# Mutating an antibody Fv against a DNA repair methyltransferase

The target is methylated-DNA--[protein]-cysteine S-methyltransferase from Verrucomicrobiota.

Target sequence: MLCYDTYVLGNLTCTYVFTDVGLVSFEPEAKATKWRPSADWRRRLDDHFSGKSKLTDFDMAGTAFQKTVWRAIADIPRGETRTYTELAQIVGKPKAARAVASACAQNPLLFVIPCHRVVAKHGLGGYKYGTALKQQLLEQELC

Starting antibody Fv, with heavy and light chains each numbered sequentially: VH: EVQLVESGGNLVQPGGSLRLSCEVSGFTISTYNMSWVRQAPGQGLEWLSIIYIYGDISYAESVKDRFTISRPDSKNTLYLQMNSLRAEDTGTYFCARFNVKYSAGIDVWGQGTTVTVSS VL: DIQMTQSPSSLSASVGDRVTITCQASQDIDDDLNWYQQKPGKAPKLLIYGASNLYTGVSSKFSGSGSGTHFTLTISSLQPEDIATYYCQQTDDSPKSFGGGTKVEIK

Modelled complex:
Amino acid sequence: MLCYDTYVLGNLTCTYVFTDVGLVSFEPEAKATKWRPSADWRRRLDDHFSGKSKLTDFDMAGTAFQKTVWRAIADIPRGETRTYTELAQIVGKPKAARAVASACAQNPLLFVIPCHRVVAKHGLGGYKYGTALKQQLLEQELC
Amino acid sequence: EVQLVESGGNLVQPGGSLRLSCEVSGFTISTYNMSWVRQAPGQGLEWLSIIYIYGDISYAESVKDRFTISRPDSKNTLYLQMNSLRAEDTGTYFCARFNVKYSAGIDVWGQGTTVTVSS
Amino acid sequence: DIQMTQSPSSLSASVGDRVTITCQASQDIDDDLNWYQQKPGKAPKLLIYGASNLYTGVSSKFSGSGSGTHFTLTISSLQPEDIATYYCQQTDDSPKSFGGGTKVEIK
């Protein structure tokens, strides 16, 4: 059964979808969906973003490689970054930096899986929602 | 403080088996890529194997199918099971911690344990 | 497999001399090259990572340069404590191969 809710993160109103298994999507748009409204996840998200606990219950669609990359990204601490090449070493595919970058771009759980913490060797690299937001998120995490 | 301490090196006959251990302190072993590197007497360093954070394993061709690297979650210890040993496997075996922050450099080494394969 | 060719295999220099050691890769490894120092009877220690970055606590007399296939390690003023064998290692791909080493001695 698919449920949804909105979540305010800073000045953004996000929309997320979940099942009994876990989070399916988390997007930086305020929107209603056809799914059942449910507030059951609000405390869990509060605890995650405040650092009281770490979410691990995900119901993401993707390849085994994508899920390994997303797990590795989820493990990057706040205030730290990793390059695409470093993640390729972490996930055990050292020549796969381009495939890692592609997996980052396909992240279904924005902010929860912190792909803004993945950067190019020389600069920020890309970000689905623009490099200005990426830079802002990284700067805020240094505080 | 971070330390790697190898043990299990011994004298063994060709065709024999040996298990090396590397006890880790000061960090959780499953949060780093871990490796074995050997050095034959008077010779250079040879990379042997790596176990990556999320479980992928790679071996040098010279030891593939004879050596097995492992890292059981419950023990904070790295192992190298060595089977079908040959004279050319003689050397000092180092436990190594790879750190992606330092360009996948080995930032911590153990002191080594000595293996001698001789009739 | 990526082959690392290190030269010279040994060298002898006077105290205070500038020493340069080279390492060549059989294919482009970008800057995925690290340098280690191994003193007799000891485990190696990391000196330089990513071709040119000084590891924490390492003397600034050591410097590295290069990218692609040609790399150098420089010791600006050789001292007795620098007697060691120096190794390069590529980390671009497995096997994470080492160079053959350069033994540095004092005349």

Every structure and binding effect described here is computed rather than measured.

## The CDR-L3 and CDR-H2 loops

What is the expected effect of light D93->F on binding?

Result: It is expected to diminish binding greatly. Light D93, in CDR-L3, rests against target K95, and with phenylalanine there the antibody has no reliably predicted placement on the target. A small acidic side chain probably suits the positively charged lysine better than a bulky, uncharged ring. The starting sequence remains the working design.

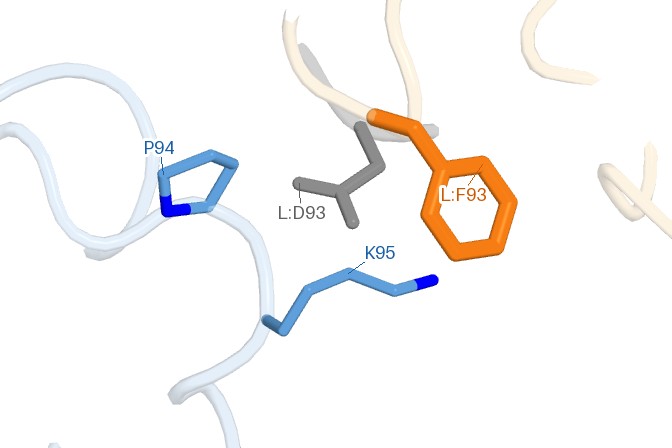
Light D93->F is shown with target P94 and K95, with the old side chain in gray, the new one in orange and the target's residues in blue. In every panel, a dashed line is a polar contact in that particular model; only those that persist from model to model count as bonds in the text.

Should we expect heavy D56->P to boost binding?

Result: No, expect a decline. Heavy D56, in CDR-H2, forms a salt bridge with target K93. Proline lies against target G92 instead and has no charge to offer the lysine. The lost bridge is the likeliest cost, though proline may also constrain the loop's backbone. The aspartate stays.

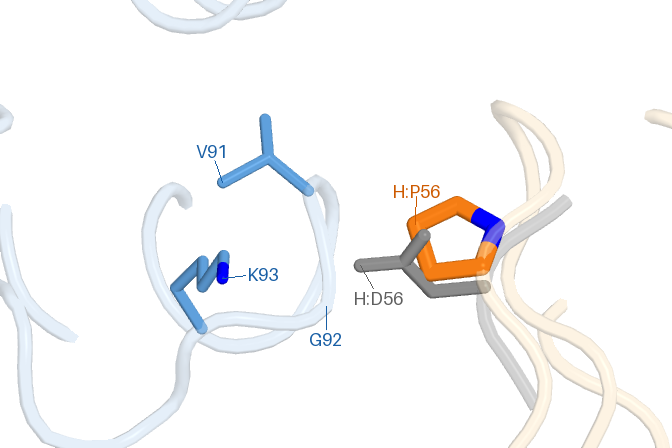
Heavy D56->P is shown with target V91, G92 and K93.

Might the heavy Y52->L design bind the target more poorly?

Result: Yes, much poorer binding is expected. Heavy Y52, also in CDR-H2, lies against target Q89 and G92, where a helix gives way to a loop. The leucine design yields no dependable bound structure. Glycine leaves the target's backbone exposed, and a flat ring plausibly covers that surface better than a branched side chain. The mutation is dropped.

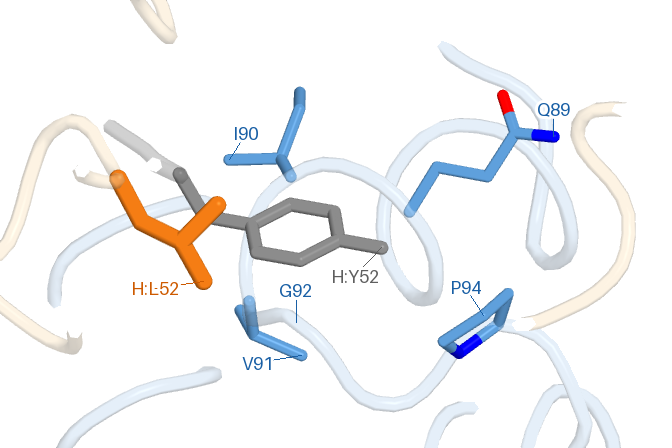
Heavy Y52->L is shown with target Q89, I90, V91, G92 and P94.

Could heavy Y54->A strengthen the antibody's hold on the target?

Result: Yes, it is predicted to boost binding. The CDR-H2 tyrosine touches target T68, R71, A72 and I90 and hydrogen bonds to target D75. Alanine trades these contacts for a backbone-to-backbone hydrogen bond with target I90 and a fit against target V91. Elsewhere, heavy K101 gains a salt bridge with target E86, and light D92 settles against target K95.

The smaller side chain may let the loop approach the helix closely enough for the backbones to meet, so even a well-connected residue can be in the way. Heavy A54 joins the working design.

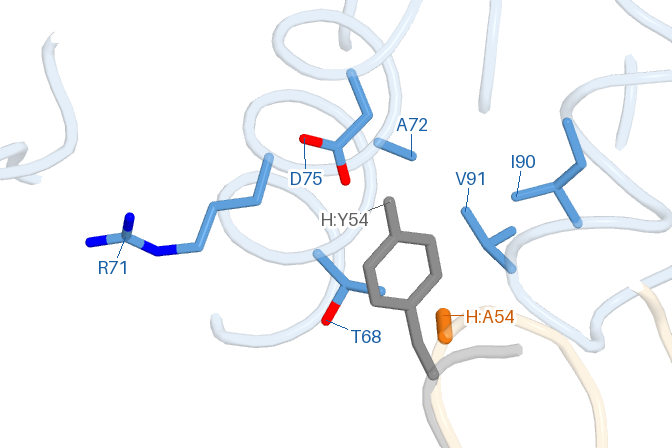
Heavy Y54->A is shown with target T68, R71, A72, D75, I90 and V91.

## Around target Q89, K121 and P94

What's the verdict on heavy A104->N?

Result: Neutral, with predicted binding about the same. Heavy A104, in CDR-H3, sits against target Q89. Asparagine keeps that contact and adds a hydrogen bond to the same residue. Polar groups must give up bonds to water to pair with each other, which may explain why the new bond brings no clear gain. The working design keeps alanine.

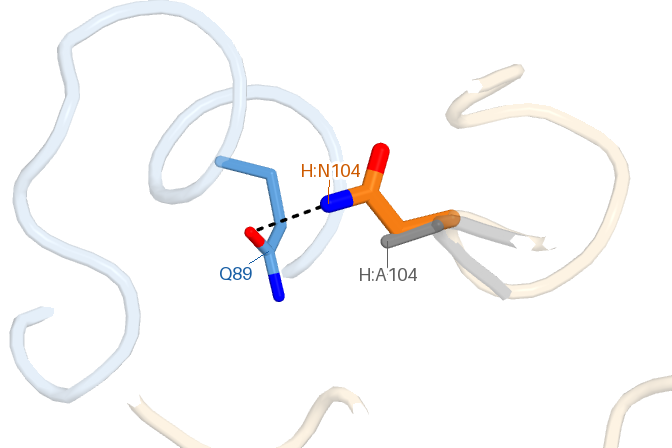
Heavy A104->N is shown with target Q89.

Is the light D31->W design likely to gain or lose affinity?

Result: It is predicted to lose a great deal. Light D31, in CDR-L1, makes a salt bridge with target K121, whereas tryptophan only grazes that lysine. The position seems to depend on charge pairing, which a large aromatic surface does not replace. Light D31 is retained.

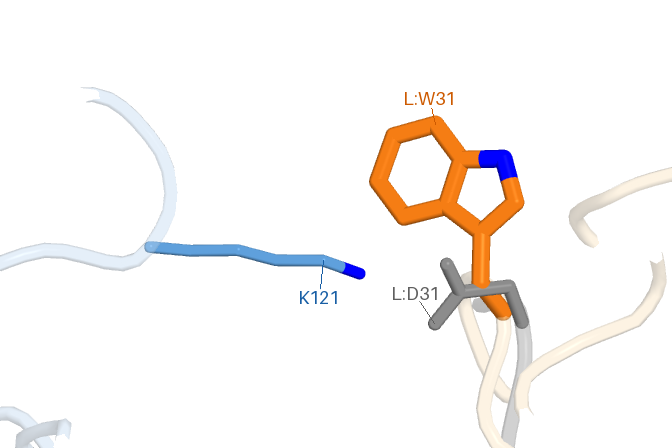
Light D31->W is shown with target K121.

What effect should light S94->E have on binding?

Result: It is expected to have essentially none. This CDR-L3 serine just brushes target P94, and glutamate makes similarly faint contact with target G92. Nearby, light D92 loses its close packing with target K95. Light position 94 appears too peripheral for the added charge to pay off, and the mutation is not carried forward.

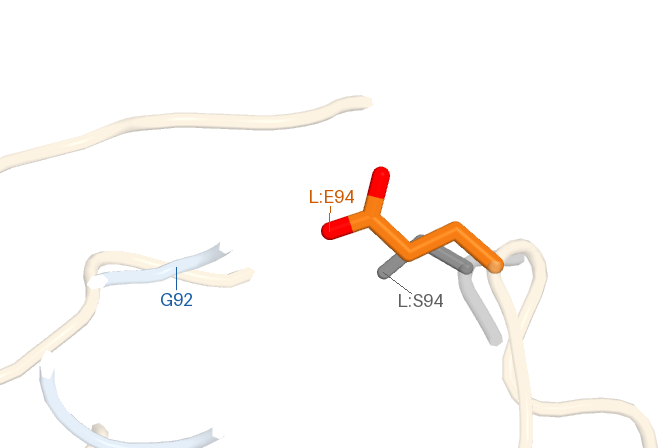
Light S94->E is shown with target G92.

Should we expect heavy Y52->S together with heavy A104->D to boost binding?

Result: No, expect a steep decline. In the working design, heavy Y52 covers target Q89 and G92, and heavy A104 also meets target Q89. With both replaced, no convincing complex emerges. Loss of the ring would fit the earlier leucine result, but the new charge could also contribute, and this design cannot separate the two. Neither mutation is kept.

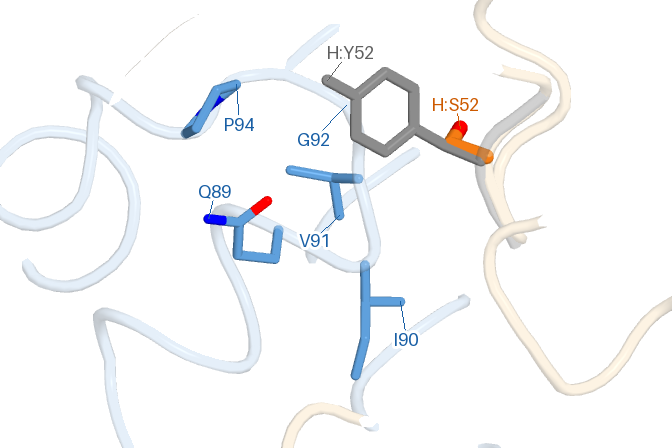
Heavy Y52->S is shown with target Q89, I90, V91, G92 and P94, with the variant overlaid on the earlier design's pose.

## CDR-H3 and its neighbouring loops

Might the heavy Y102->L design be expected to bind more poorly?

Result: No, it is predicted to bind better. Neither tyrosine nor leucine makes lasting contact with the target from this CDR-H3 position, so the contacts do not explain the gain. An indirect effect on the loop's shape is possible, but speculative. Heavy L102 joins heavy A54 in the working design.

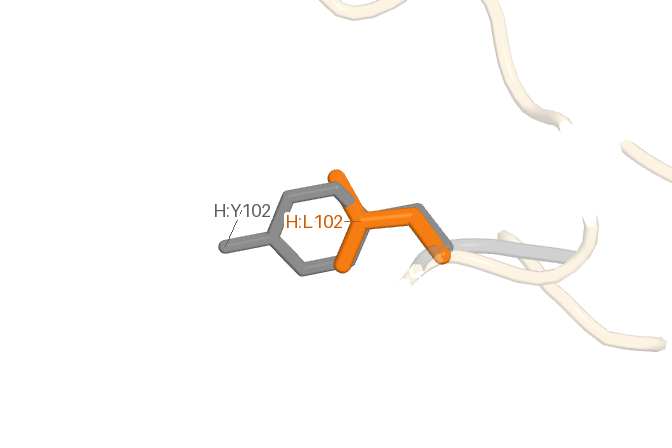
Heavy Y102->L is shown with no target residue near enough to be drawn.

Could heavy N33->K tighten binding?

Result: No, it is predicted to reduce binding sharply. Heavy N33, in CDR-H1, hydrogen bonds to the backbone of target Q89. With lysine, it becomes unclear where the antibody would sit. A bond to the backbone of a helix demands a particular reach and angle, which the longer, charged side chain probably cannot match. The asparagine stays.

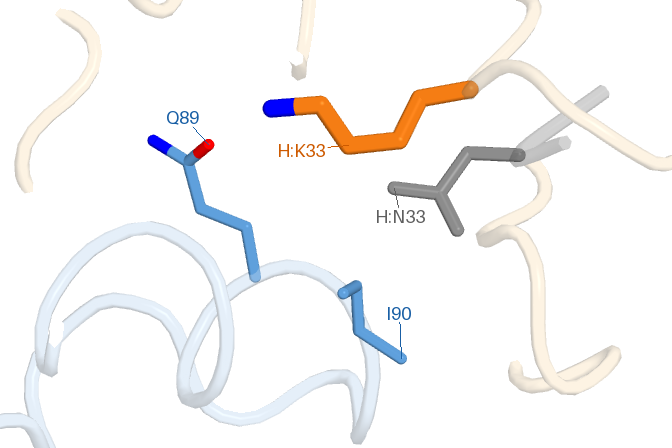
Heavy N33->K is shown with target Q89 and I90.

What's the verdict on heavy A104->S combined with light D32->E?

Result: Favourable, as predicted binding improves. By this stage heavy A104 only skims target Q89, and serine does the same. In CDR-L1, light D32 has no consistent target contact, while the longer glutamate just reaches target T85 and K121.

Bringing a negative charge nearer that lysine may help, but the contacts are faint and neither mutation is tested alone, so the gain belongs to the pair. Both enter the working design.

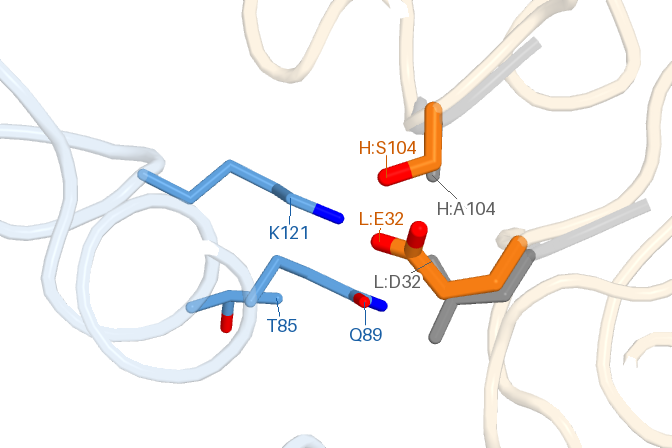
Heavy A104->S and light D32->E are shown with target T85, Q89 and K121.

Is a design with heavy V100->Q and light K96->N likely to gain or lose affinity?

Result: A large loss is predicted. Heavy V100, in CDR-H3, nestles against target E86 and I90, and light K96, in CDR-L3, hydrogen bonds to target Q89. The double mutant has no trustworthy bound arrangement. Glutamine may be too polar for the spot beside the isoleucine, and asparagine may be too short to keep the lysine's bond. Either or both could be responsible, and both are discarded.

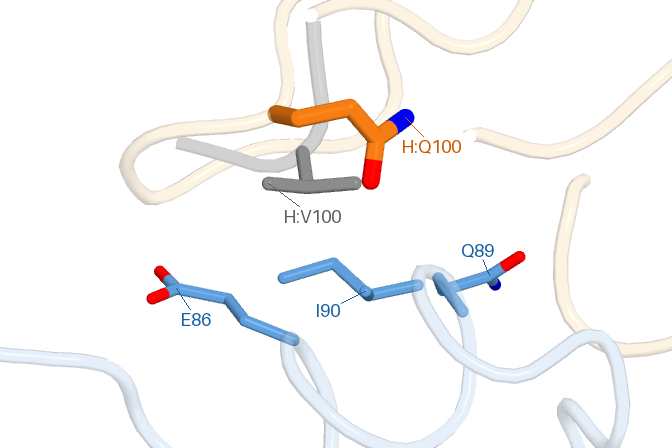
Heavy V100->Q is shown with target E86, Q89 and I90, with the variant overlaid on the earlier design's pose.

## The light-chain loops and the heavy residues facing target Q89

What is light S94->G expected to do to binding?

Result: No real change is expected. Glycine, like serine, makes only glancing contact with target P94. Together with the glutamate design, this suggests that the side chain here contributes little, since neither enlarging it nor removing it has much effect. The working design keeps serine.

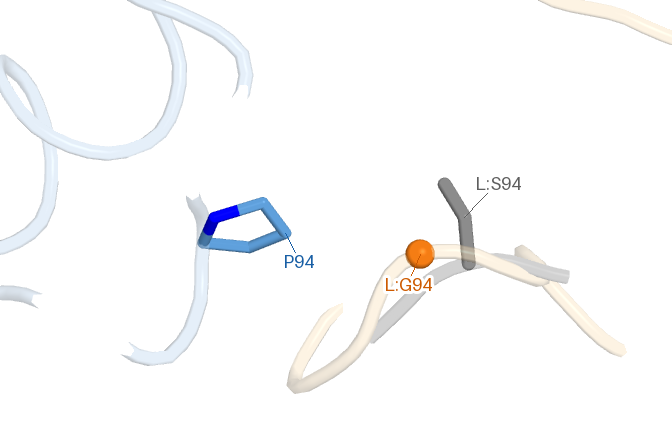
Light S94->G is shown with target P94.

Should we expect a boost from heavy S104->R together with light D30->I?

Result: No, expect a severe decline. Heavy S104 lightly touches target Q89. Light D30, in CDR-L1, forms a salt bridge with target K121 in the starting design but by now only brushes it. After the mutations, the prediction does not settle on a clear binding position.

Such slight contacts hardly explain so large a drop. Arginine may crowd the interface, or isoleucine may weaken the acidic patch facing target K121, and both make the antibody more positive near a lysine-rich surface. Their effects cannot be told apart, and neither is adopted.

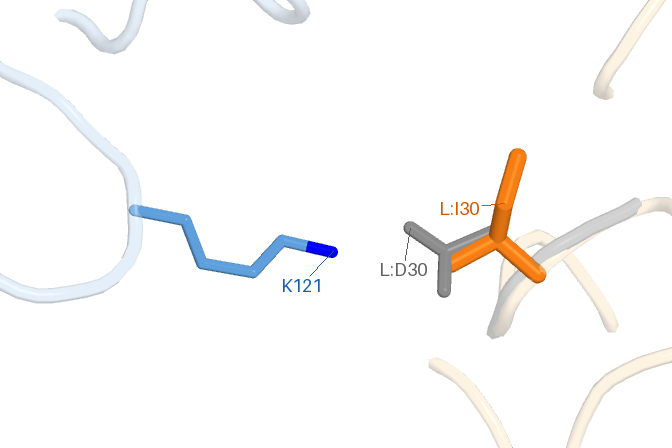
Light D30->I is shown with target K121, with the variant overlaid on the earlier design's pose.

Might the heavy Y52->E design bind more weakly?

Result: Yes, far weaker binding is expected. Tyrosine lies over target Q89 and G92, while glutamate leaves the complex without a well-defined structure. Leucine, glutamate and serine (the last in a double mutant) all fare badly here despite their different chemistry, which points to the missing aromatic side chain as the common cause. Heavy Y52 remains.

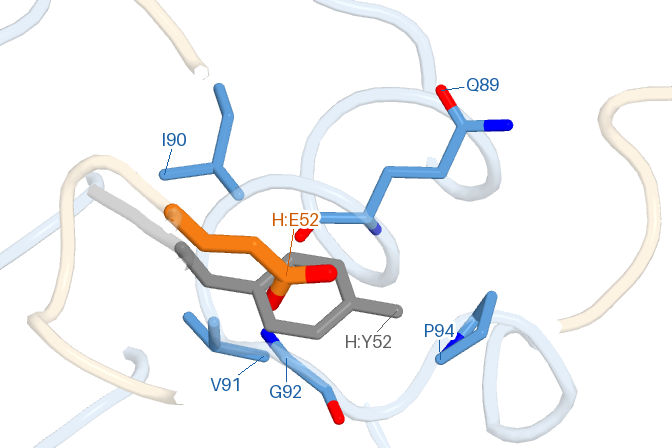
Heavy Y52->E is shown with target Q89, I90, V91, G92 and P94.

## The whole interface

The best design carries heavy Y54->A, heavy Y102->L, heavy A104->S and light D32->E. It is predicted to bind far better than the start, and its interface is modelled with confidence.

Final sequence: VH: EVQLVESGGNLVQPGGSLRLSCEVSGFTISTYNMSWVRQAPGQGLEWLSIIYIAGDISYAESVKDRFTISRPDSKNTLYLQMNSLRAEDTGTYFCARFNVKLSSGIDVWGQGTTVTVSS VL: DIQMTQSPSSLSASVGDRVTITCQASQDIDDELNWYQQKPGKAPKLLIYGASNLYTGVSSKFSGSGSGTHFTLTISSLQPEDIATYYCQQTDDSPKSFGGGTKVEIK

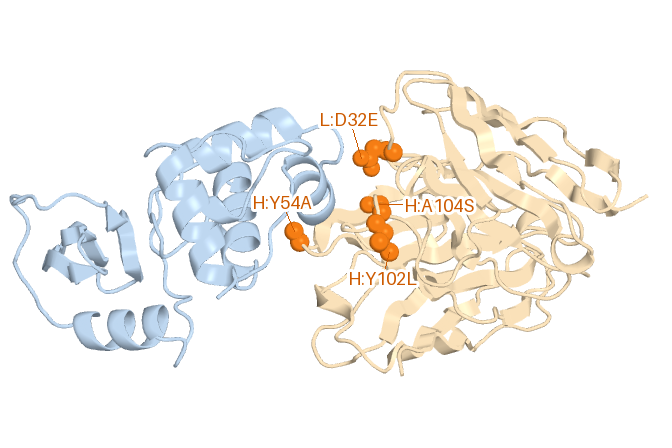
The final complex is shown with the target in pale blue, the antibody in pale orange and the side chains that differ from the start as orange spheres.

The predictions favour a binder that fits closely around the target helix bearing E86, Q89, I90 and V91. Target Q89 is the hub, with hydrogen bonds to heavy N33, light K96 and the backbone of light T91, and with the ring of heavy Y52 against it. That argues for a short polar side chain at heavy 33 and tyrosine at heavy 52. Hydrophobic heavy I53 and V100 cover target I90, while a small residue at heavy 54 appears to let the backbones pair.

Around this core, the predictions favour complementary charges. Heavy D56 pairs with target K93, light D31 with target K121, and light D92 with target K95, which light D93 also touches. Heavy K101 bridges to target E86 and bonds to the backbone of target T81, despite lying against the like-charged target R82. Heavy L102 and the combination of heavy S104 with light E32 are favoured for less clear reasons, and light position 94 tolerates both substitutions tried.

The changes to avoid, by these predictions, are swapping the lysine-facing aspartates for nonpolar residues, removing the ring at heavy 52 and putting lysine at heavy 33. Charged residues at heavy 104 and replacements of light D30, heavy V100 or light K96 also call for caution, though the evidence against them comes only from paired mutations.